# How a three-helix minibinder meets a DUF4259 domain

## The starting design and its target

What is the target? It is a DUF4259 domain-containing protein from bacteria, and the sequence used here may be one domain of it.

Target sequence: MWGERPWDNDQAADWLGGLMEKTSLPDKVRHTLRLANKGPDEETTPLLRAAAWCLIQLGHIYVWPVSELEDDLKLAIHALELVLQDEEYCYNEAIITKIKEEQKTLQERLDLICNKAS

What is the binder? It is an 88-residue minibinder with three helices joined by loops, and it is rich in glutamate.

Starting design: GSDISDEELEELVEEAVELVLEQAEEFGEEYSEDEREEIREEMREIAPEVKEEAEEFREENPEIDEELFKAIMINMLIERYMERMMRS

How does it sit on the target? The model cannot settle on a placement for it, so no starting contacts can be described with confidence. Structures and binding changes alike are computed by a model that judges predicted interfaces; nothing here is measured. Each design below is compared with the parent sequence, meaning the best design so far.

## Helix 1 and helix 2

Do the substitutions L19Q, E35D and E53Y, made together, damage binding to the target?

They do; predicted binding suffers, and the parent sequence stays as it is. Leu19 is in helix 1, while Glu35 and Glu53 are in helix 2. Neither the old nor the new side chains have a trustworthy position against the target, so the contacts cannot explain the drop or say which substitution matters.

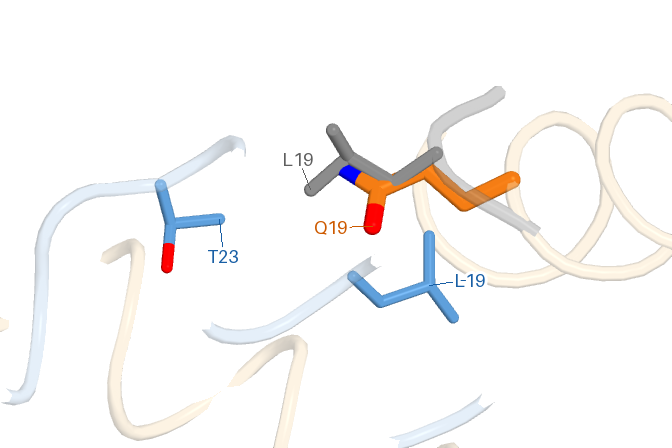
Close-up of L19Q near target residues Leu19 and Thr23, with the old side chain in gray, the new one in orange and the target's residues in blue. Each close-up shows one of several predicted models, with close polar atoms joined by dashes; the description keeps to bonds found in a majority of the models.

## The second loop and helix 3

Can you tell me whether N61F, L68F and I72L together improve or worsen binding to the target?

They improve it, by a large predicted margin, and all three are carried forward. Position 61 is in the loop after helix 2; 68 and 72 are in helix 3. The model now finds a clear placement. Phe61 lies against the target's Arg49, Ala50 and Trp53, Phe68 against Leu25, Lys28, Val29 and Cys54, and Leu72 against Leu25. A likely reason is that broad, greasy side chains suit this largely nonpolar surface, though the three are not tested apart.

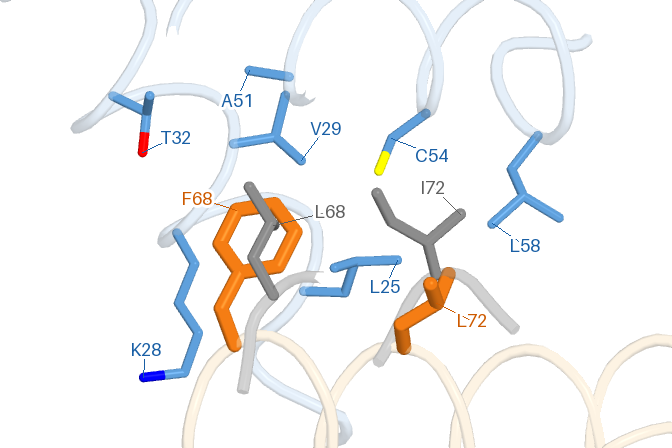
Close-up of L68F and I72L among target residues Leu25, Lys28, Val29, Thr32, Ala51, Cys54 and Leu58.

Please excuse the basic question, but what do E29I and F61L do to affinity for the target?

They reduce it sharply, according to the prediction, so neither is kept. Glu29, in the loop after helix 1, has no lasting contact with the target in the parent sequence. Phe61 does, covering Arg49, Ala50 and Trp53. With both substitutions the placement is lost. Leucine has no aromatic ring to lay on this patch, which may contribute, but E29I changes at the same time.

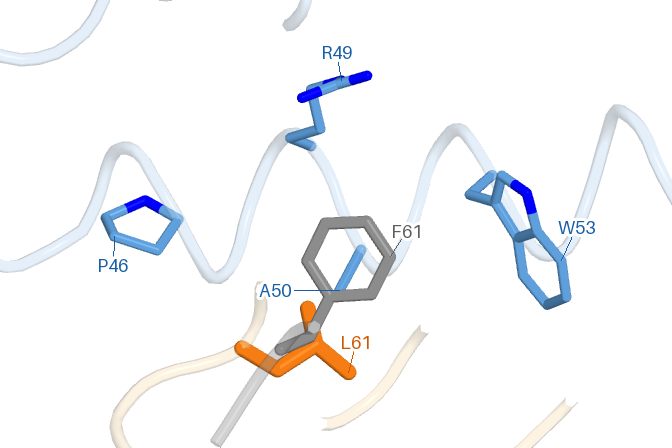
Close-up of F61L near target residues Pro46, Arg49, Ala50 and Trp53.

## Helix 1 and the far end of helix 3

Does L19H damage binding to the target?

It does; predicted binding is worse, and the parent sequence keeps Leu19. This helix 1 side chain touches the target's Lys22 and Thr23, and His19 touches the same two. Elsewhere, binder Glu67 gains a salt bridge with Lys28, Met82 reaches Trp7 and Met85 reaches Trp2, while Phe27 leaves Asp14 and Met86 leaves Trp2. The contact list does not account for the loss; histidine's greater polarity is one possible reason.

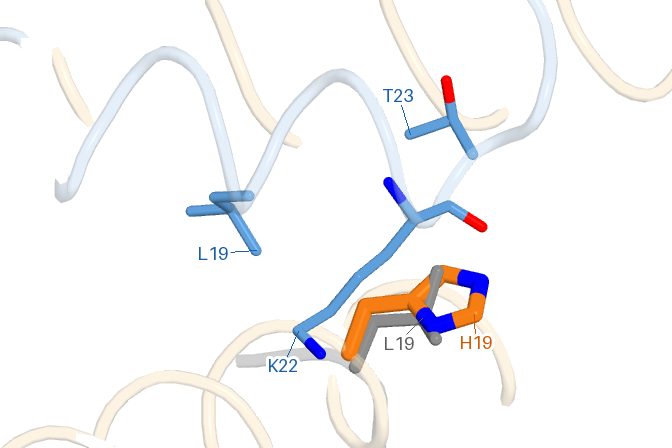
Close-up of L19H near target residues Leu19, Lys22 and Thr23.

Can you tell me whether M82Y improves or worsens binding to the target?

Neither; the model rates it about equal, and the parent sequence is unchanged. Met82, in helix 3, rests on the target's Trp15 and Leu16. Tyr82 keeps both, adds Trp7 and Leu19, and forms a hydrogen bond with Trp15. Meanwhile binder Met86 loses its contact with Trp2. The added contacts bring no predicted gain, perhaps because that loss offsets them.

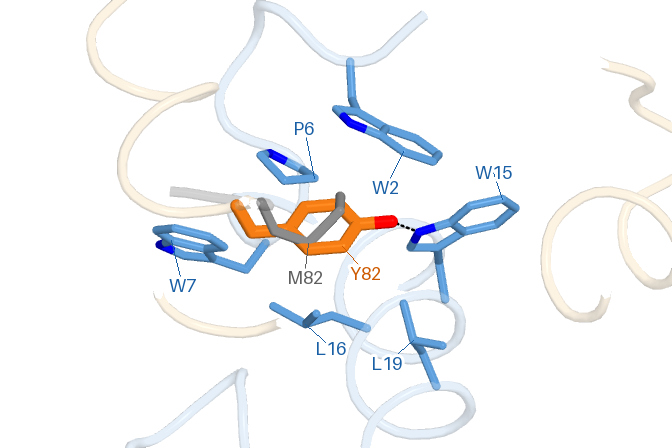
Close-up of M82Y near target residues Trp2, Pro6, Trp7, Trp15, Leu16 and Leu19.

Please excuse another basic question, but what do A24S, L72H and M82S do to affinity for the target?

They leave it about where it was, by the model's estimate, and none is carried forward. In helix 1, Ala24 only grazes Trp15, whereas Ser24 hydrogen-bonds with it. In helix 3, Leu72 gives up Leu25, and His72 instead meets Cys54 and hydrogen-bonds with Gln57. Ser82 makes only slight contact with Trp15 and Leu16, where Met82 sat firmly. Binder Leu19 also loses Lys22 and Thr23. Gains and losses may cancel, but the separate effects are hidden.

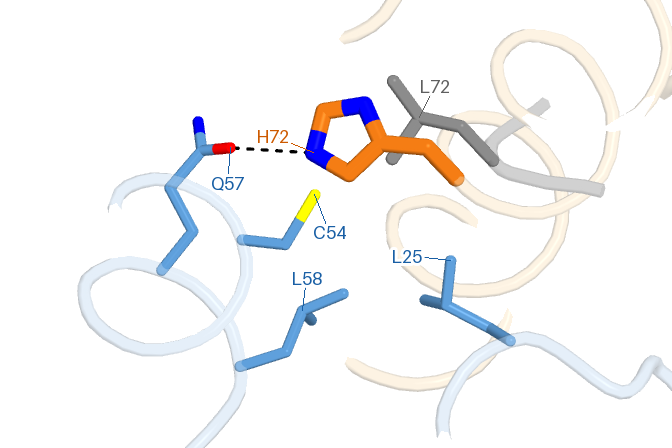
Close-up of L72H near target residues Leu25, Cys54, Gln57 and Leu58.

## Helix 2, helix 1 and the first loop

Does F57L damage binding to the target?

It does; predicted binding is worse, and Phe57 stays. This helix 2 residue sits against the target's Ala50, Trp53 and Cys54, and Leu57 holds only Trp53. Since this is the sole substitution, the loss belongs to it. The smaller, non-aromatic side chain probably covers less of the patch.

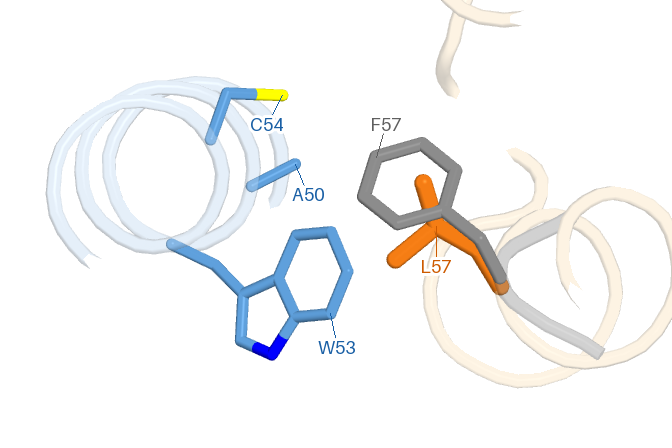
Close-up of F57L near target residues Ala50, Trp53 and Cys54.

Can you tell me whether Q23I, E26D and F27Y together improve or worsen binding to the target?

They worsen it greatly in the prediction, so the parent sequence remains. All three are in helix 1. The side chain of Gln23 hydrogen-bonds to the backbone of the target's Trp15 and also touches Trp15, Gly18, Leu19 and Lys22. Ile23 keeps most of the packing but not the hydrogen bond, which its hydrocarbon side chain cannot make. Asp26 retains Glu26's salt bridge with Lys22, and Tyr27 keeps Trp15 but leaves Asp14. The lost hydrogen bond is a plausible cause, not an isolated one.

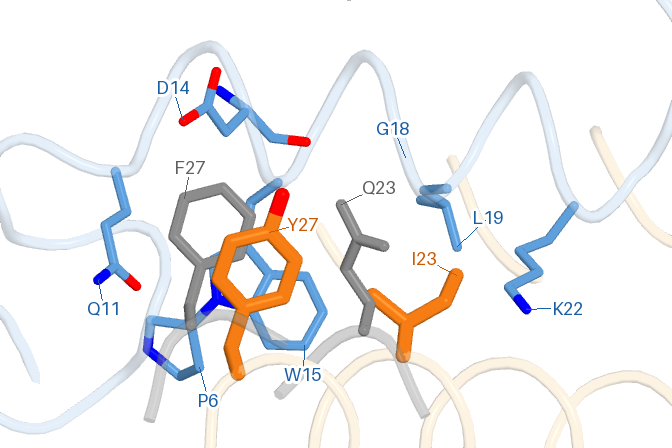
Close-up of Q23I and F27Y near target residues Pro6, Gln11, Asp14, Trp15, Gly18, Leu19 and Lys22.

Please excuse the question, but what do E29R and E67K do to affinity for the target?

They reduce it severely, the model predicts, and both are dropped. In the first loop, Arg29 gains a contact with the target's Pro6 that Glu29 lacks. In helix 3, residue 67 sits lightly beside the target's Lys28 before and after. Lys67 puts a second positive charge near Lys28, and that repulsion may hurt, although E29R could share the blame.

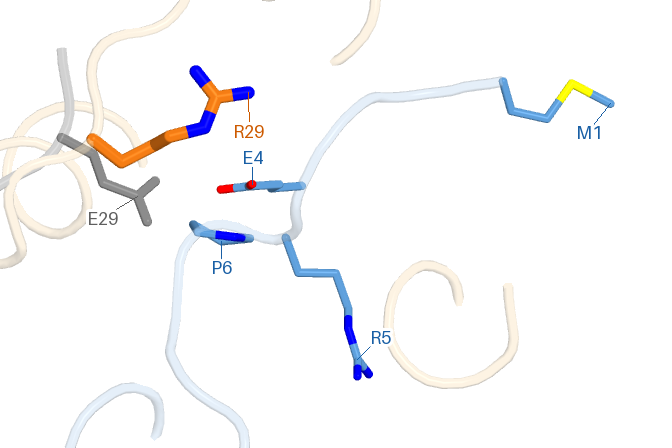
Close-up of E29R near target residues Met1, Glu4, Arg5 and Pro6.

## Helix 1 and helix 2 against the target's helices

Does L19A damage binding to the target?

It does, and the predicted loss is large; Leu19 stays. Leu19 sits firmly on the target's Lys22 and Thr23, while Ala19 merely brushes Leu19 and Lys22. Binder Met86 also lets go of Trp2. With nothing else substituted, the effect comes from this position, most likely because alanine is too small to fill the space.

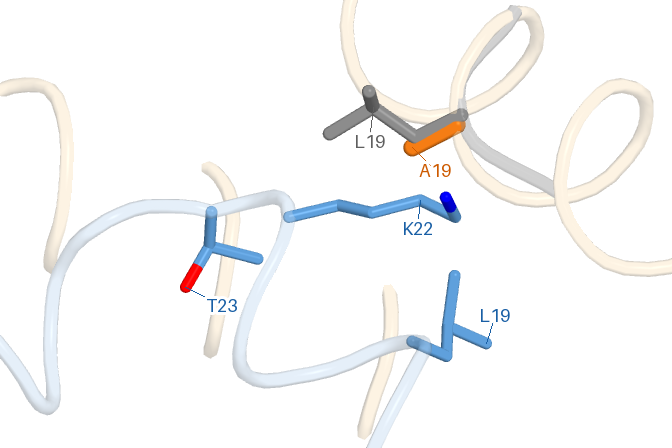
Close-up of L19A near target residues Leu19, Lys22 and Thr23.

Can you tell me whether F57M, I78S and M82V together improve or worsen binding to the target?

They worsen it, by the model's reckoning, and the parent sequence holds. In helix 2, Met57 keeps Trp53 but loses Ala50 and Cys54, just as Leu57 does. In helix 3, Ser78 keeps the target's Leu19 but loses Met20, and Val82 trades Trp15 for Pro6 while holding Leu16. Leu72 gains Trp53 and Cys54, evidently not enough to compensate. Reduced greasy contact is a reasonable explanation, with the shares unknown.

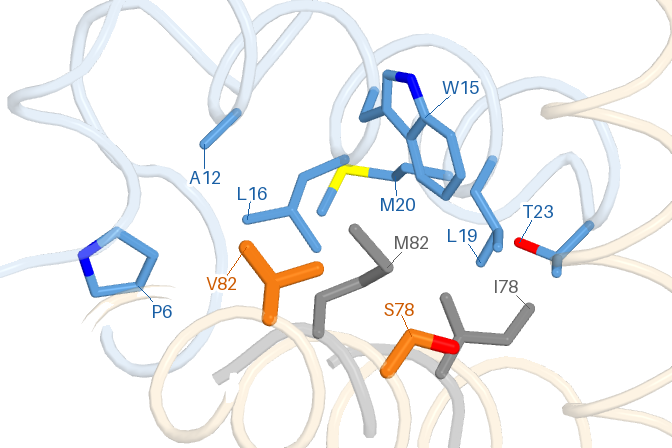
Close-up of M82V and I78S near target residues Pro6, Ala12, Trp15, Leu16, Leu19, Met20 and Thr23.

What do E26D and F61L, made together, do to affinity for the target?

They reduce it strongly in the prediction, and neither is kept. Glu26, in helix 1, forms a salt bridge with the target's Lys22; Phe61, in the second loop, covers Arg49, Ala50 and Trp53. With both replaced, the model no longer finds a reliable placement. Asp26 can still pair with Lys22 in another design, so the missing aromatic ring is the likelier problem, though this pair does not prove it.

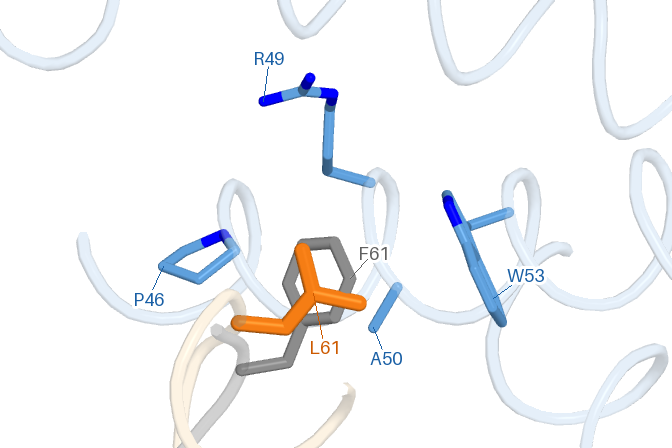
Close-up of F61L, with the variant laid onto the earlier design's pose, near target residues Pro46, Arg49, Ala50 and Trp53.

## Helix 3, the second loop and helix 1

Do N75Q and E79I damage binding to the target?

They do; predicted binding drops, and the parent sequence is retained. Both sit in helix 3. Gln75 keeps Asn75's hydrogen bond with the target's Thr23 and its contacts with Thr23 and Leu25, and adds Met20. Ile79 gives up Met20 for a faint touch on Val63, and binder Ile74 loses Thr23. These lost contacts may matter, but the two substitutions cannot be separated.

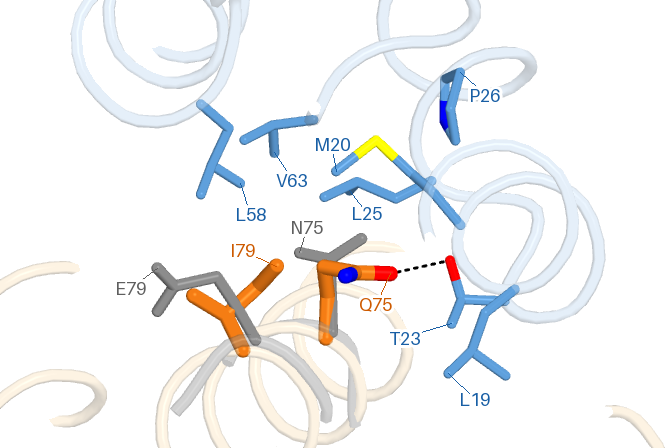
Close-up of N75Q and E79I near target residues Leu19, Met20, Thr23, Leu25, Pro26, Leu58 and Val63.

Can you tell me whether E63D and L72D improve or worsen binding to the target?

They worsen it greatly, the model says, and are not carried forward. Glu63, in the second loop, lies against the target's Pro46 and Leu47, and Leu72, in helix 3, against Leu25. Neither replacement has a dependable position. A charged Asp72 is a poor match for greasy Leu25, which probably contributes, but E63D is present too.

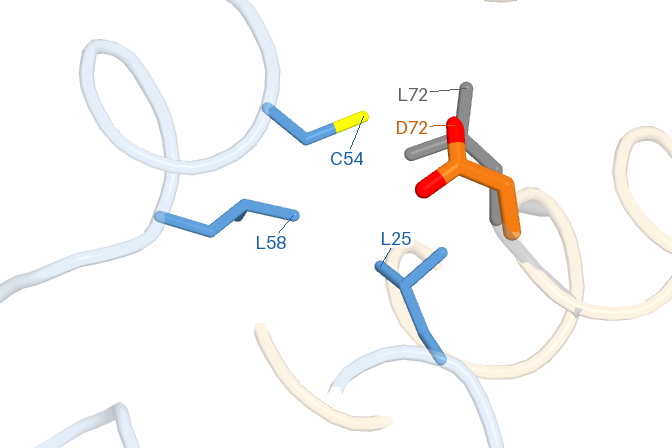
Close-up of L72D, with the variant laid onto the earlier design's pose, near target residues Leu25, Cys54 and Leu58.

What do L19H, E26P and F27Y, all in helix 1, do to affinity for the target?

They reduce it heavily, according to the model, so the parent sequence stands. Before the change, Leu19 touches Lys22 and Thr23, Glu26 forms a salt bridge with Lys22, and Phe27 rests on Asp14 and Trp15. Afterward the placement is no longer reliable. Proline tends to disrupt helices and cannot carry Glu26's charge, so E26P is a suspect, but the trio is tested only as a set.

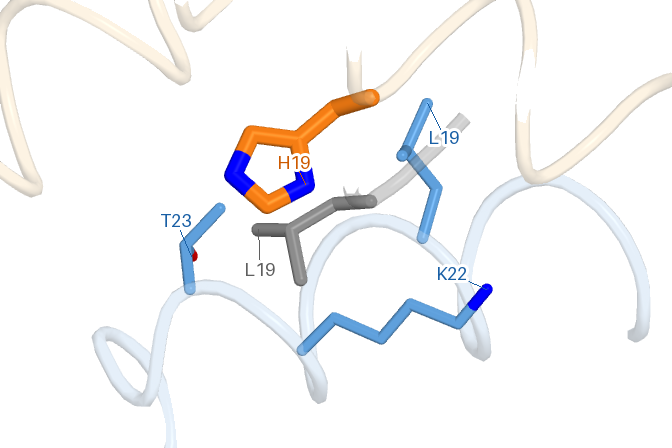
Close-up of L19H near target residues Leu19, Lys22 and Thr23.

## The two loops and the middle of helix 3

Do E29M and I64V damage binding to the target?

They don't; predicted binding improves, and both join the parent sequence. Met29, in the first loop, has no lasting contact here, just like Glu29. In the second loop, Ile64 rests on the target's Ala50, while Val64 only skims Leu47 and Ala50. Binder Glu79 gains Leu58, but Phe27 loses Asp14 and Met86 loses Trp2. The contacts do not explain the gain, nor which substitution brings it.

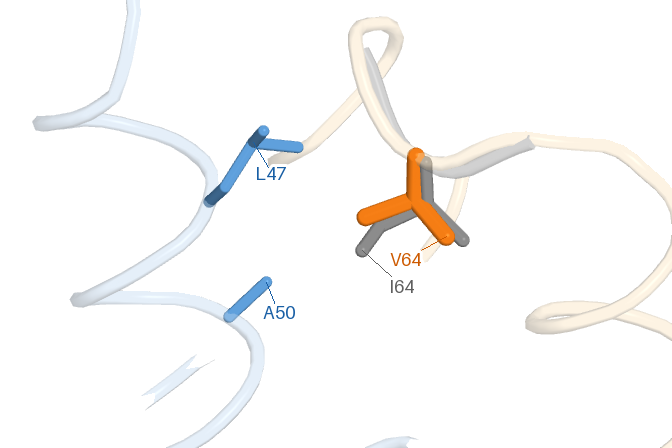
Close-up of I64V near target residues Leu47 and Ala50.

Can you tell me whether N75A improves or worsens binding to the target?

It improves it, the model predicts, and it is carried forward. In helix 3, Asn75's side chain hydrogen-bonds to the backbone of the target's Met20, and the residue also hydrogen-bonds with Thr23. Ala75 loses both bonds and the contact with Leu58, but still touches Met20, Thr23 and Leu25. Binder Gln23 gains Gly18, while Phe57 loses Cys54, and Ile78 and Glu79 lose Met20. The contact list alone would suggest a loss; perhaps sparing a polar side chain from burial outweighs it.

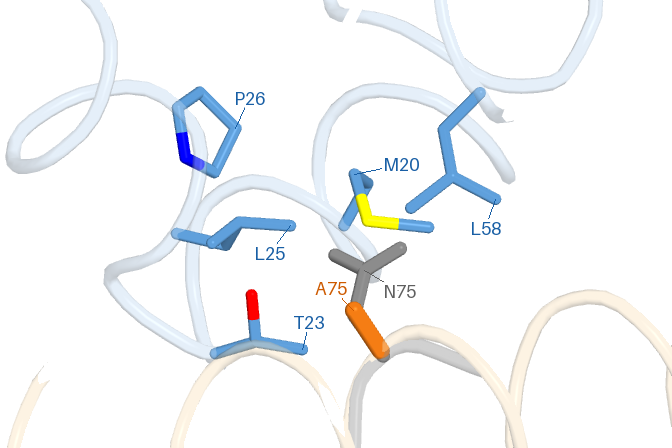
Close-up of N75A near target residues Met20, Thr23, Leu25, Pro26 and Leu58.

Which design is best overall? It is this last one, predicted to bind far better than the starting design. It carries E29M, N61F, I64V, L68F, I72L and N75A. In its modelled complex, Met29 now does reach Trp7 and Trp15.

Final design: GSDISDEELEELVEEAVELVLEQAEEFGMEYSEDEREEIREEMREIAPEVKEEAEEFREEFPEVDEEFFKALMIAMLIERYMERMMRS

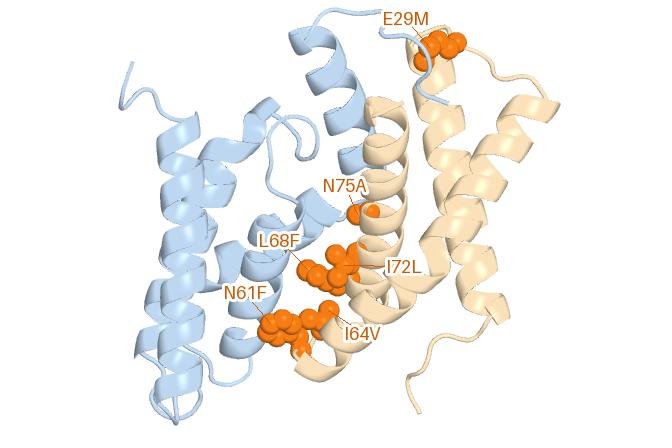
The whole final complex, with the target in pale blue, the binder in pale orange and the side chains that differ from the start as orange spheres.

## What this target wants from a binder

Which positions carry the interface? The predictions favor a greasy face built from all three helices and the second loop. Leucine at 19 is the best choice tried: alanine alone costs a lot, histidine alone costs less, and glutamine does poorly in company. Phenylalanine at 57 outdoes leucine, and methionine also falls short in a mixed set. Phenylalanine at 61 looks valuable against Arg49, Ala50 and Trp53, since both sets that replace it with leucine fail badly. Phe68 arrives with the first large gain, but its own share is unknown.

Where does polarity help? Gln23, bonded to the backbone of Trp15, and Glu26, paired with Lys22, appear worth keeping, though neither is tested alone. Negative charge near Lys28 also seems safer than positive.

Where is there room to vary? Position 82 accepts tyrosine with little predicted change. Position 72 tolerates histidine in one mixed set, but aspartate appears in a badly failing pair. At 75, small alanine beats asparagine even though it gives up hydrogen bonds, so counting contacts is not enough.

What should be avoided? The predictions advise against shrinking Leu19, trimming the aromatic residues at 57 and 61, placing a charge at 72, and putting proline inside helix 1, with the last two judged only from combined substitutions.